Side-chain substitutions in a minibinder against a nuclear transport factor 2 family protein

The target was a nuclear transport factor 2 family protein from Gammaproteobacteria, with the sequence: MNSNENIQAIKQLKYRYFRLLDQKQLDQLAELMLPECTTDYHDGRYTYADRDSLINFLRGTIGRRNLMSMHHGNHPEIELLSDTEARATWYLHDIVIDLEHEIRLEGNGFYEDRYRRVDGHWYFAHTGYKRTFELVQPLGKVLELYNGFEAGAFPV

The starting minibinder had the sequence: MGDEELRRFFYRLAKIAVYRALVKKVREFGVSLRGFKLLERYLIRVVARKVFEDWKESGGPPLTEEEIYQRLLRKARRLVDLFFDLKYGRW

Structure prediction before any mutation:
């Protein structure tokens, strides 16, 4: 696989990560990660030593049907370190609506990811981020709030 | 006691419950309570309202002050724990 094909494959891997996360498809999300994948959320505040520890945490947080998220990653800067190792920086813009707290969160941050190619396929070896800012606001009064998970539009 | 007066009673107990939950959590995390004063004020309103509404929807069974406080404390602890997971473990 040439350099352009590897870069495109890594982009597709991260696009699937964001979609599966926001669709709450955590079993499928796990398939994108090596068993030993490490995680570093919020500049070391939450770290996970392997894939299964992270996925267990996610089931109790983003897996909640009364929480809706949008994660958009942009402007990837991808570096192929070898035929089997890569790293990337991604812009992150996210919005979370949490009905348990009745809040809206929004922020900007930067992922620092590492990837490994195993048997011709790229996987996450590490994922983590730091934030430049985060706003937490009361959800407030809205004319309508549609929740696709409670409506059955996205089976979890 | 009317609903408005009873809501104020739940609110007063929620102030104590949320404060206790936050103090315990910030101590565990090694951070300052100062950074959470706005969150504290907001959570008091949410906890008081949700616990009152849950109680009323269940038929409003007679409860002692201590029983009401324990319901508020349980909700406060849940919301504080979940908020810290969301704030520091979110991606």
């Amino acid at each position: 696989m040439n350099s352009n094909e590897n870069i495109q494959a890594i982009k597709q891997l991260k696009y699937r990560y964001f979609r599966l996360l926001d669709q709450k498809q955590l079993d499928q999300l796990a398939e994108l990660m090596l068993p030993e994948c490490t995680t570093d959320y919020h500049d070391g505040r939450y770290t996970y030593a392997d894939r299964d520890s992270l996925i267990n945490f996610l089931r109790g947080t983003i897996g909640r049907r009364n929480l809706m998220s949008m994660h958009h990653g942009n402007h990837p800067e991808i570096e192929l370190l070898s035929d089997t190792e890569a790293r990337a920086t991604w812009y992150l813009h996210d919005i979370v609506i949490d009905l348990e707290h009745e809040i809206r969160l929004e922020g900007n941050g930067f992922y620092e990811d590492r990837y490994r190619r195993v048997d011709g396929h790229w996987y996450f070896a590490h994922t983590g981020y730091k934030r430049t800012f985060e706003l937490v606001q009361p959800l407030g009064k809205v004319l309508e709030l549609y929740n696709g998970f409670e409506a059955g539009a996205f089976p979890v | 006691m009317g609903d408005e007066e009873l809501r104020r009673f739940f609110y007063r107990l929620a102030k104590i419950a949320v404060y206790r939950a936050l103090v315990k959590k910030v101590r565990e995390f090694g951070v300052s309570l100062r950074g959470f004063k706005l969150l504290e004020r907001y959570l008091i309103r949410v906890v008081a309202r949700k616990v009152f509404e849950d109680w009323k929807e269940s038929g409003g069974p007679p409860l002692t002050e201590e029983e009401i406080y324990q319901r508020l404390l349980r909700k406060a602890r849940r919301l504080v724990d979940l908020f810290f997971d969301l704030k520091y473990g979110r991606w």

All structures and effects on binding described here were computed predictions, and none was measured.

The first candidate carried Tyr88Met in the binder's third helix and was a far poorer predicted binder than the starting design. Tyr88 had rested against target His42, Arg45 and Tyr46, whereas the methionine variant could not be placed reliably on the target. A flexible chain probably could not replace the broad, polar-tipped ring.

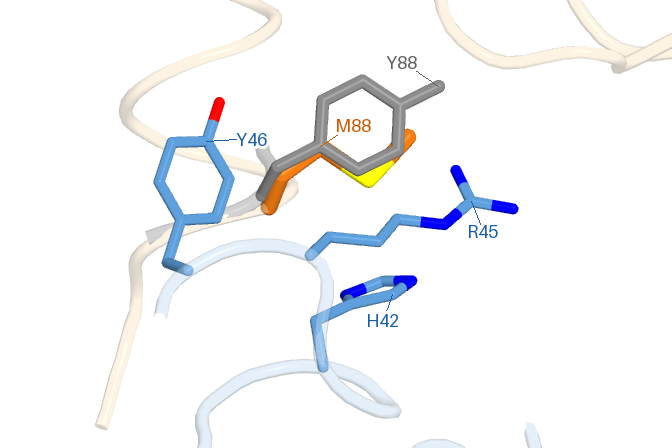
Tyr88Met is shown with the old side chain in gray, the new one in orange, and target His42, Arg45 and Tyr46 in blue. In every panel, a dashed line is a polar contact in that particular model; a bond that most other predictions lack is treated as absent in the text.

With Leu86Tyr, also in the third helix, the modelled interface deteriorated sharply. Leucine had packed against target Asp98 and Leu105, and no dependable binding mode emerged with tyrosine, which may have been the wrong shape for that space.

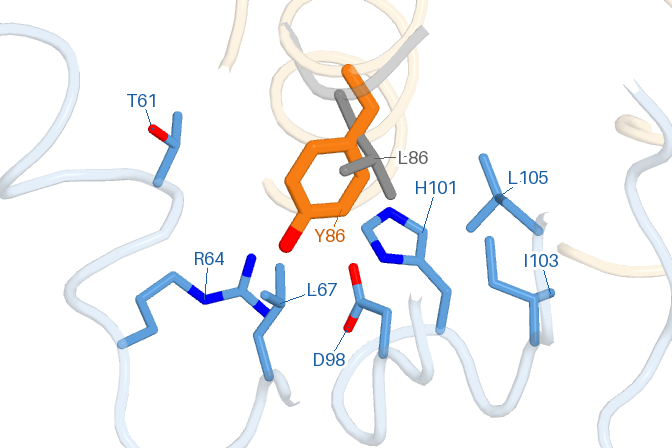
Leu86Tyr is overlaid on the earlier pose near target Leu67, Asp98, Ile103 and Leu105.

Arg90His, in the binder's terminal loop, was inferior by the score. Arginine had formed salt bridges with target Asp94 and Glu134, touched Val96 and Leu105, and made a backbone hydrogen bond to Tyr129, despite the nearby positive charge of target Arg131. Histidine, shorter and mostly neutral, lay instead against target Thr39, Tyr48, Leu54 and Gly128. Binder Tyr88 also lost target His42, and binder Trp91 lost target Leu21 and Tyr41, suggesting that the disturbance spread beyond the salt bridges.

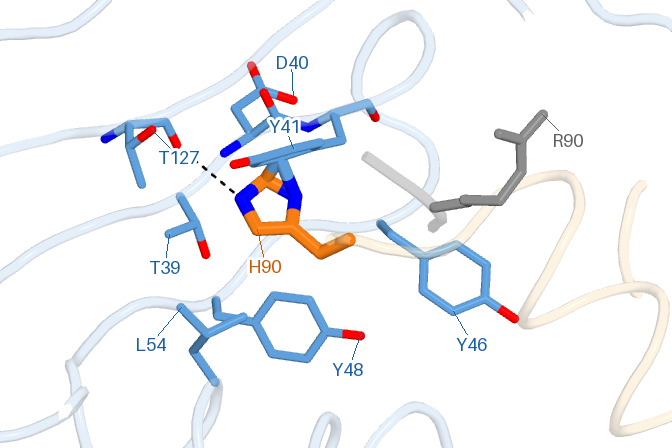
Arg90His is shown near target Thr39, Tyr48 and Leu54, with the old binder overlaid on the new pose.

Phe29Glu, in the first helix, left the modelled interface about as good as before and was not retained. Packing against target Tyr46 gave way to a backbone hydrogen bond with target Arg45. Either the aromatic contact contributed little or the new bond compensated for it.

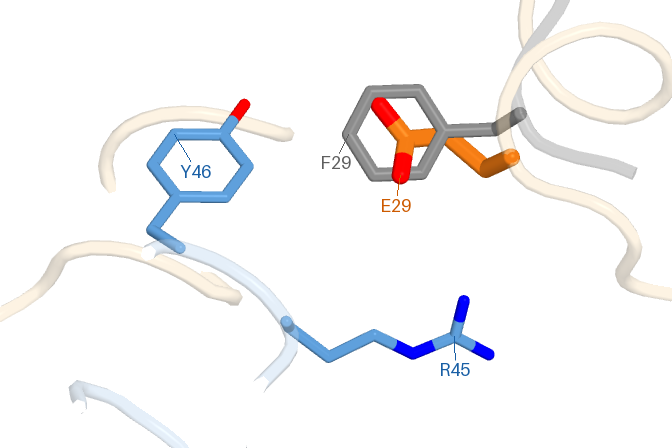
Phe29Glu is shown beside target Arg45 and Tyr46.

The next candidate, Tyr88Phe, was a much poorer predicted binder. The ring still met target His42 and Tyr46 but no longer touched Arg45. Together with the methionine result, this suggested a need for the whole tyrosine side chain, although no hydrogen bond from its hydroxyl was seen that would explain so large an effect.

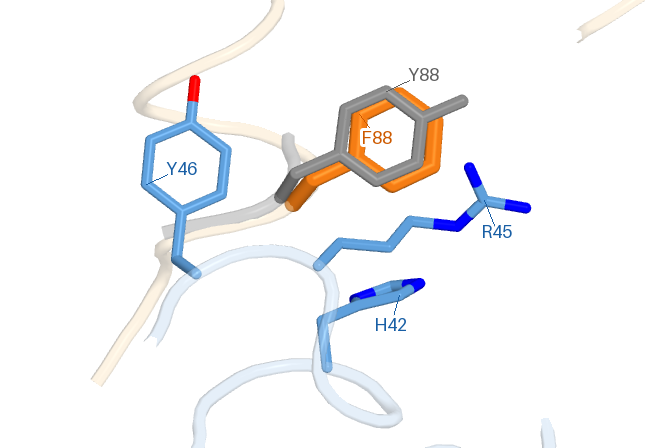
Tyr88Phe is shown with target His42, Arg45 and Tyr46.

Arg90Glu caused a severe deterioration of the modelled interface, leaving the binder's position uncertain. The substitution put a negative charge where arginine had paired with target Asp94 and Glu134, so it plausibly turned attraction into repulsion.

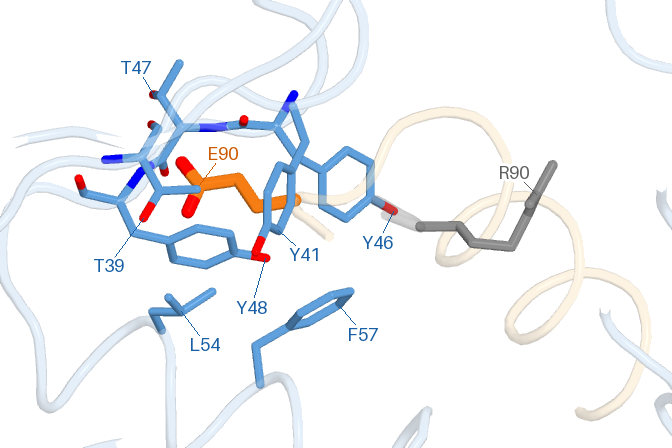
Arg90Glu is overlaid on the earlier pose near target Tyr41, Tyr46, Tyr48 and Phe57.

Leu86Phe was far inferior by the score. Leucine's packing against target Asp98 and Leu105 was not replaced by any trustworthy arrangement. Because phenylalanine fared like tyrosine, the hydroxyl was unlikely to explain the earlier result, and hydrophobicity alone appeared insufficient here.

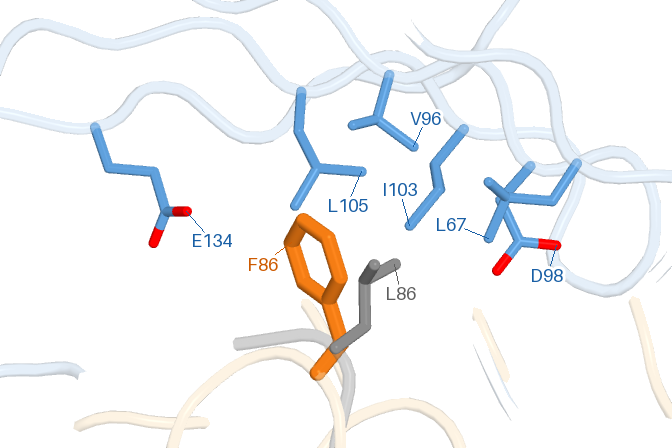
Leu86Phe is overlaid on the earlier pose among target Leu67, Val96, Asp98 and Leu105.

In the second helix, Arg49Val produced a far poorer predicted binder. Arginine had formed a salt bridge with target Glu102, which a short, uncharged valine cannot do, and the complex was no longer modelled with confidence. Valine's low helix propensity may have added to the cost.

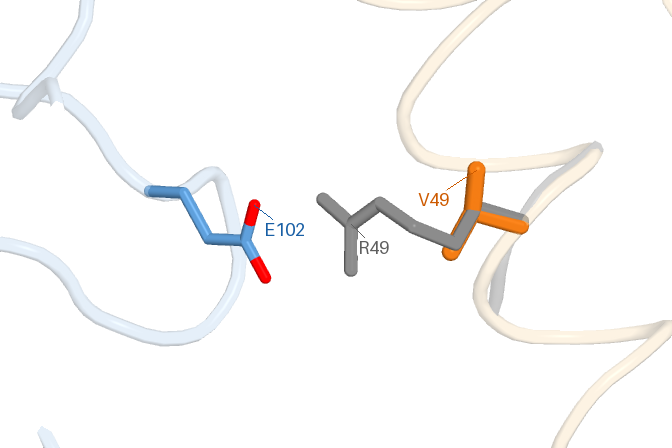
Arg49Val is overlaid on the earlier pose beside target Glu102.

The modelled interface deteriorated greatly with Asp85Asn in the third helix. Aspartate had hydrogen-bonded to target Tyr46 and lain against both that ring and target Phe57, while asparagine yielded no reliable placement. Since these side chains are nearly equal in size, the carboxylate's charge or its strength as a hydrogen-bond acceptor probably mattered.

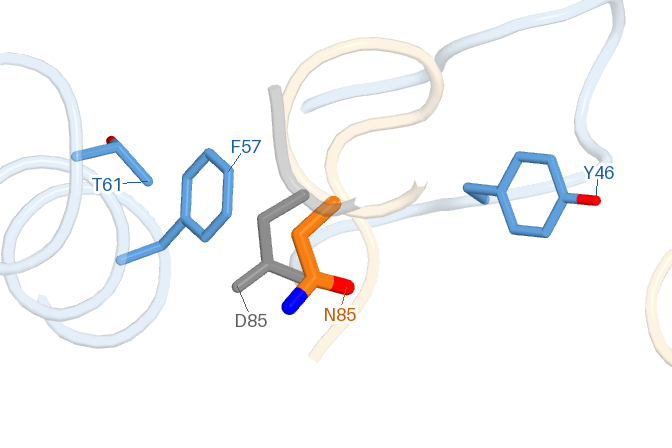
Asp85Asn is shown with target Tyr46, Phe57 and Thr61.

Leu86Val gave a much poorer predicted binder, with no well-defined position on the target. Valine is aliphatic like leucine, but it is shorter and branches nearer the backbone, so it may not have reached target Asp98 and Leu105. Larger and smaller residues had now both fared badly, which pointed to a close requirement for shape.

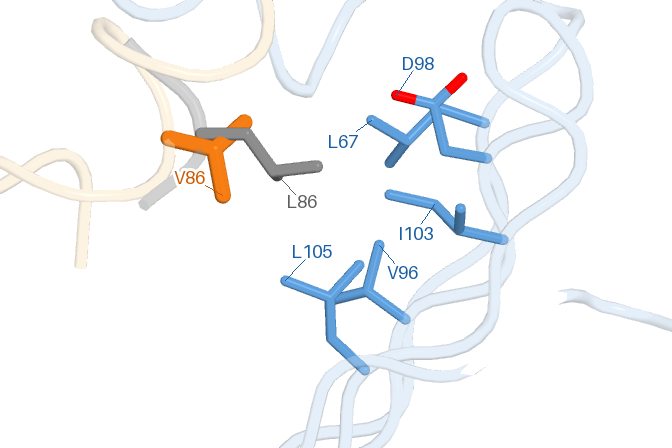
Leu86Val is overlaid on the earlier pose near target Val96, Asp98 and Leu105.

At the binder's C-terminus, Trp91Phe was roughly equivalent by the score and was not carried forward. Phenylalanine kept tryptophan's contacts with target Leu21, Tyr41, Leu58 and Ile62 and the backbone hydrogen bond to His71. It added packing against target Thr61 and His71 and a backbone hydrogen bond to Tyr111. Elsewhere, binder Phe29 gained a backbone hydrogen bond to target Arg45, and binder Leu86 reached target Val96. This largely hydrophobic pocket thus accepted a smaller ring, but the extra contacts brought no clear benefit.

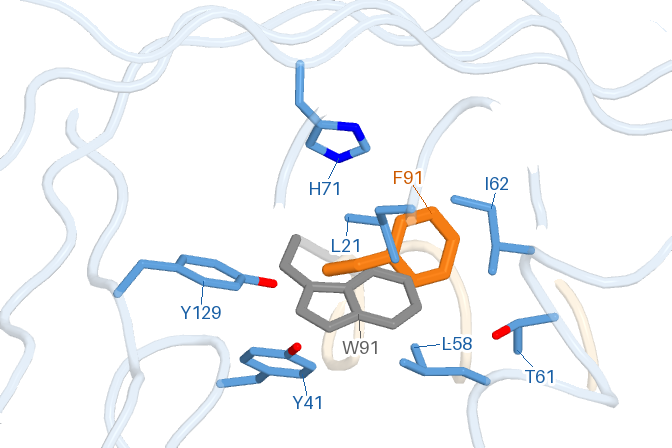
Trp91Phe is shown among target Leu21, Tyr41, Leu58, Ile62 and His71.

Lys87Thr, in the third helix, was far inferior by the score to the starting design, still the best design so far. Lysine had made a salt bridge with target Glu134 and a backbone hydrogen bond to target His42. With threonine the binding mode became uncertain, perhaps because it lacks lysine's reach and charge and suits a helix less well.

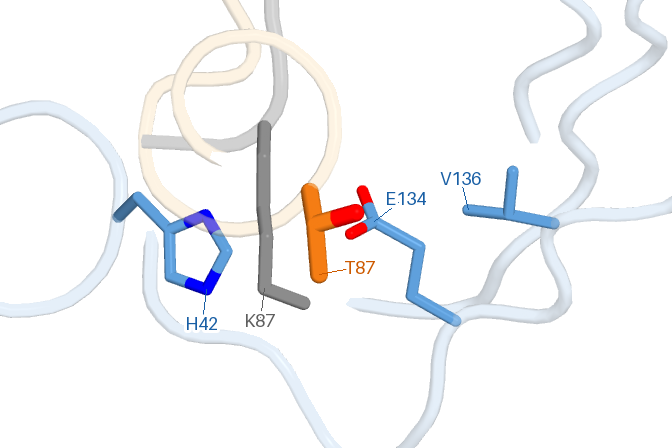
Lys87Thr is shown with target His42, Glu134 and Val136.

With Trp91Pro the modelled interface improved, and this candidate became the best design so far. Proline preserved the packing against target Leu21, Tyr41, Leu58 and Ile62 and the backbone hydrogen bond to His71. Binder Arg78 no longer lay near the like-charged target Arg64, while binder Leu82 and Arg90 lost touch with target His101 and Val96, respectively. Proline's compact ring may have stiffened the terminus, and reduced repulsion may have helped, but the contacts alone did not establish the cause.

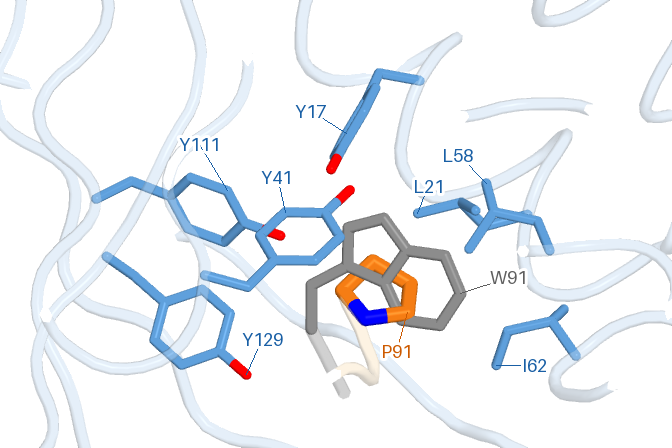
Trp91Pro is shown among target Leu21, Tyr41, Leu58 and Ile62.

Introduced into the Pro91 design, Arg90Tyr made a far poorer predicted binder, for which no credible complex was obtained. Arginine had still bridged to target Asp94 and Glu134. A neutral, rigid ring could not reproduce that pairing and may also have been hard to accommodate.

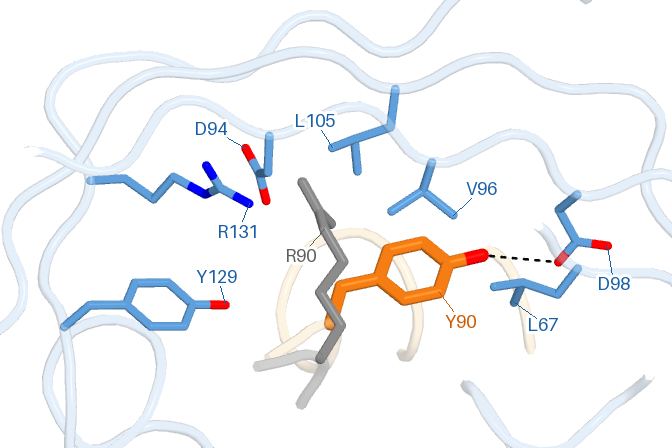
Arg90Tyr is shown with target Asp94, Leu105, Tyr129 and Arg131.

Leu86His was greatly inferior by the score to the best design so far. There, leucine touched target Val96, Asp98 and Leu105, whereas the histidine variant had no dependable placement. A polar ring served no better than the earlier replacements despite the neighbouring aspartate, again suggesting that leucine's particular shape was needed.

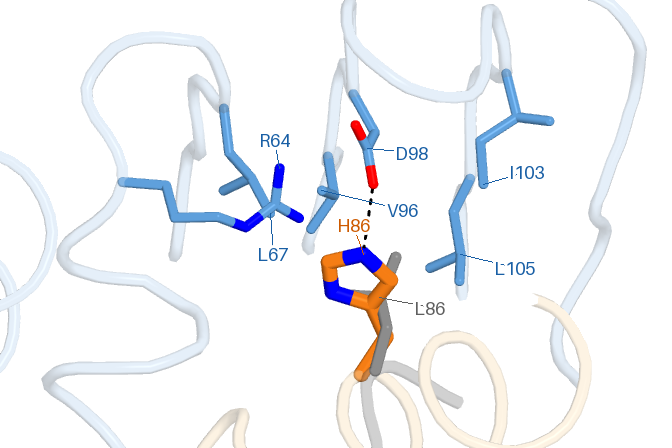
Leu86His is shown with target Val96, Asp98 and Leu105.

Arg90Ile led the modelled interface to deteriorate. Isoleucine kept the backbone hydrogen bond to target Tyr129 but packed against target Thr61 and Ile62, while binder Pro91 lost its own contact with Ile62. Binder Leu82 regained target His101, and binder Gly89 formed a backbone hydrogen bond to target Tyr48. These gains apparently did not offset the missing salt bridges to target Asp94 and Glu134.

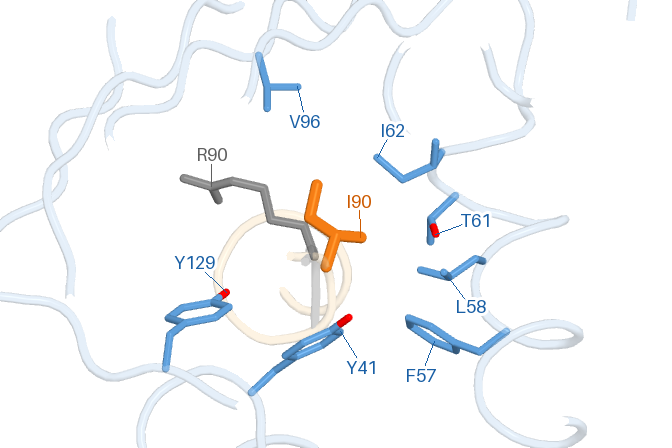
Arg90Ile is shown with target Thr61, Ile62 and Tyr129.

Tyr42His, in the second helix, gave a better predicted binder and was retained alongside Pro91. Like tyrosine, histidine hydrogen-bonded to the backbone of target His101 and Glu102 and lay against Ile103 and Pro138, but it also packed against Glu102, as binder Val46 now did. Binder Lys50 gained a hydrogen bond to the backbone of target Leu99 and lost its salt bridge with Glu102, and binder Arg78 lost its bridge with target Glu100. The smaller ring may have let the helix settle more closely against this stretch of the target.

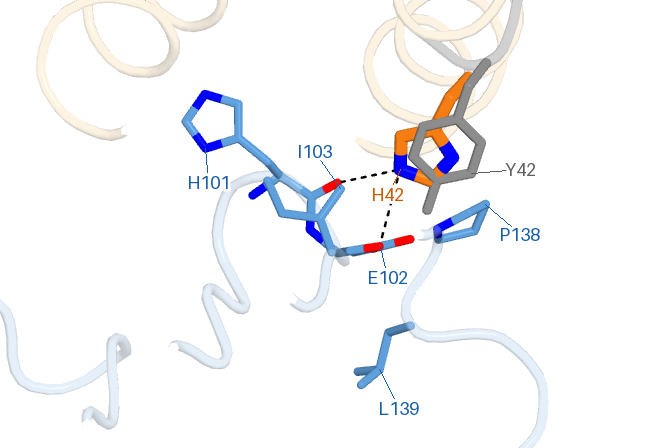
Tyr42His is shown with target His101, Glu102, Ile103 and Pro138.

The best design overall combined Tyr42His with Trp91Pro and was far superior to the start by the score, with a confidently modelled interface. Its sequence was: MGDEELRRFFYRLAKIAVYRALVKKVREFGVSLRGFKLLERHLIRVVARKVFEDWKESGGPPLTEEEIYQRLLRKARRLVDLFFDLKYGRP

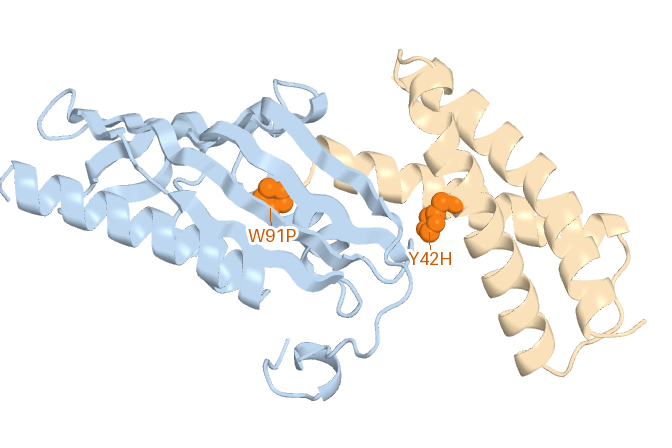
The final complex is shown with the target in pale blue, the binder in pale orange, and the side chains introduced by Tyr42His and Trp91Pro as orange spheres.

Taken together, the predictions favored an interface carried by the end of the binder's third helix and its terminal loop. They preferred aspartate at position 85 against target Tyr46, leucine at 86 against target Asp98 and Leu105, and tyrosine at 88 against target His42, Arg45 and Tyr46. Long, positively charged side chains were favored at 87 and 90, facing the acidic patch of target Asp94 and Glu134, and at 49 in the second helix, facing target Glu102. Proline was preferred to the aromatic residues tried in the hydrophobic pocket at position 91, and histidine to tyrosine at binder position 42, while position 29 tolerated glutamate. The predictions argued against removing the charges at 49, 85, 87 or 90, reshaping Leu86, or treating substitutions as conservative as Tyr88Phe and Asp85Asn as harmless.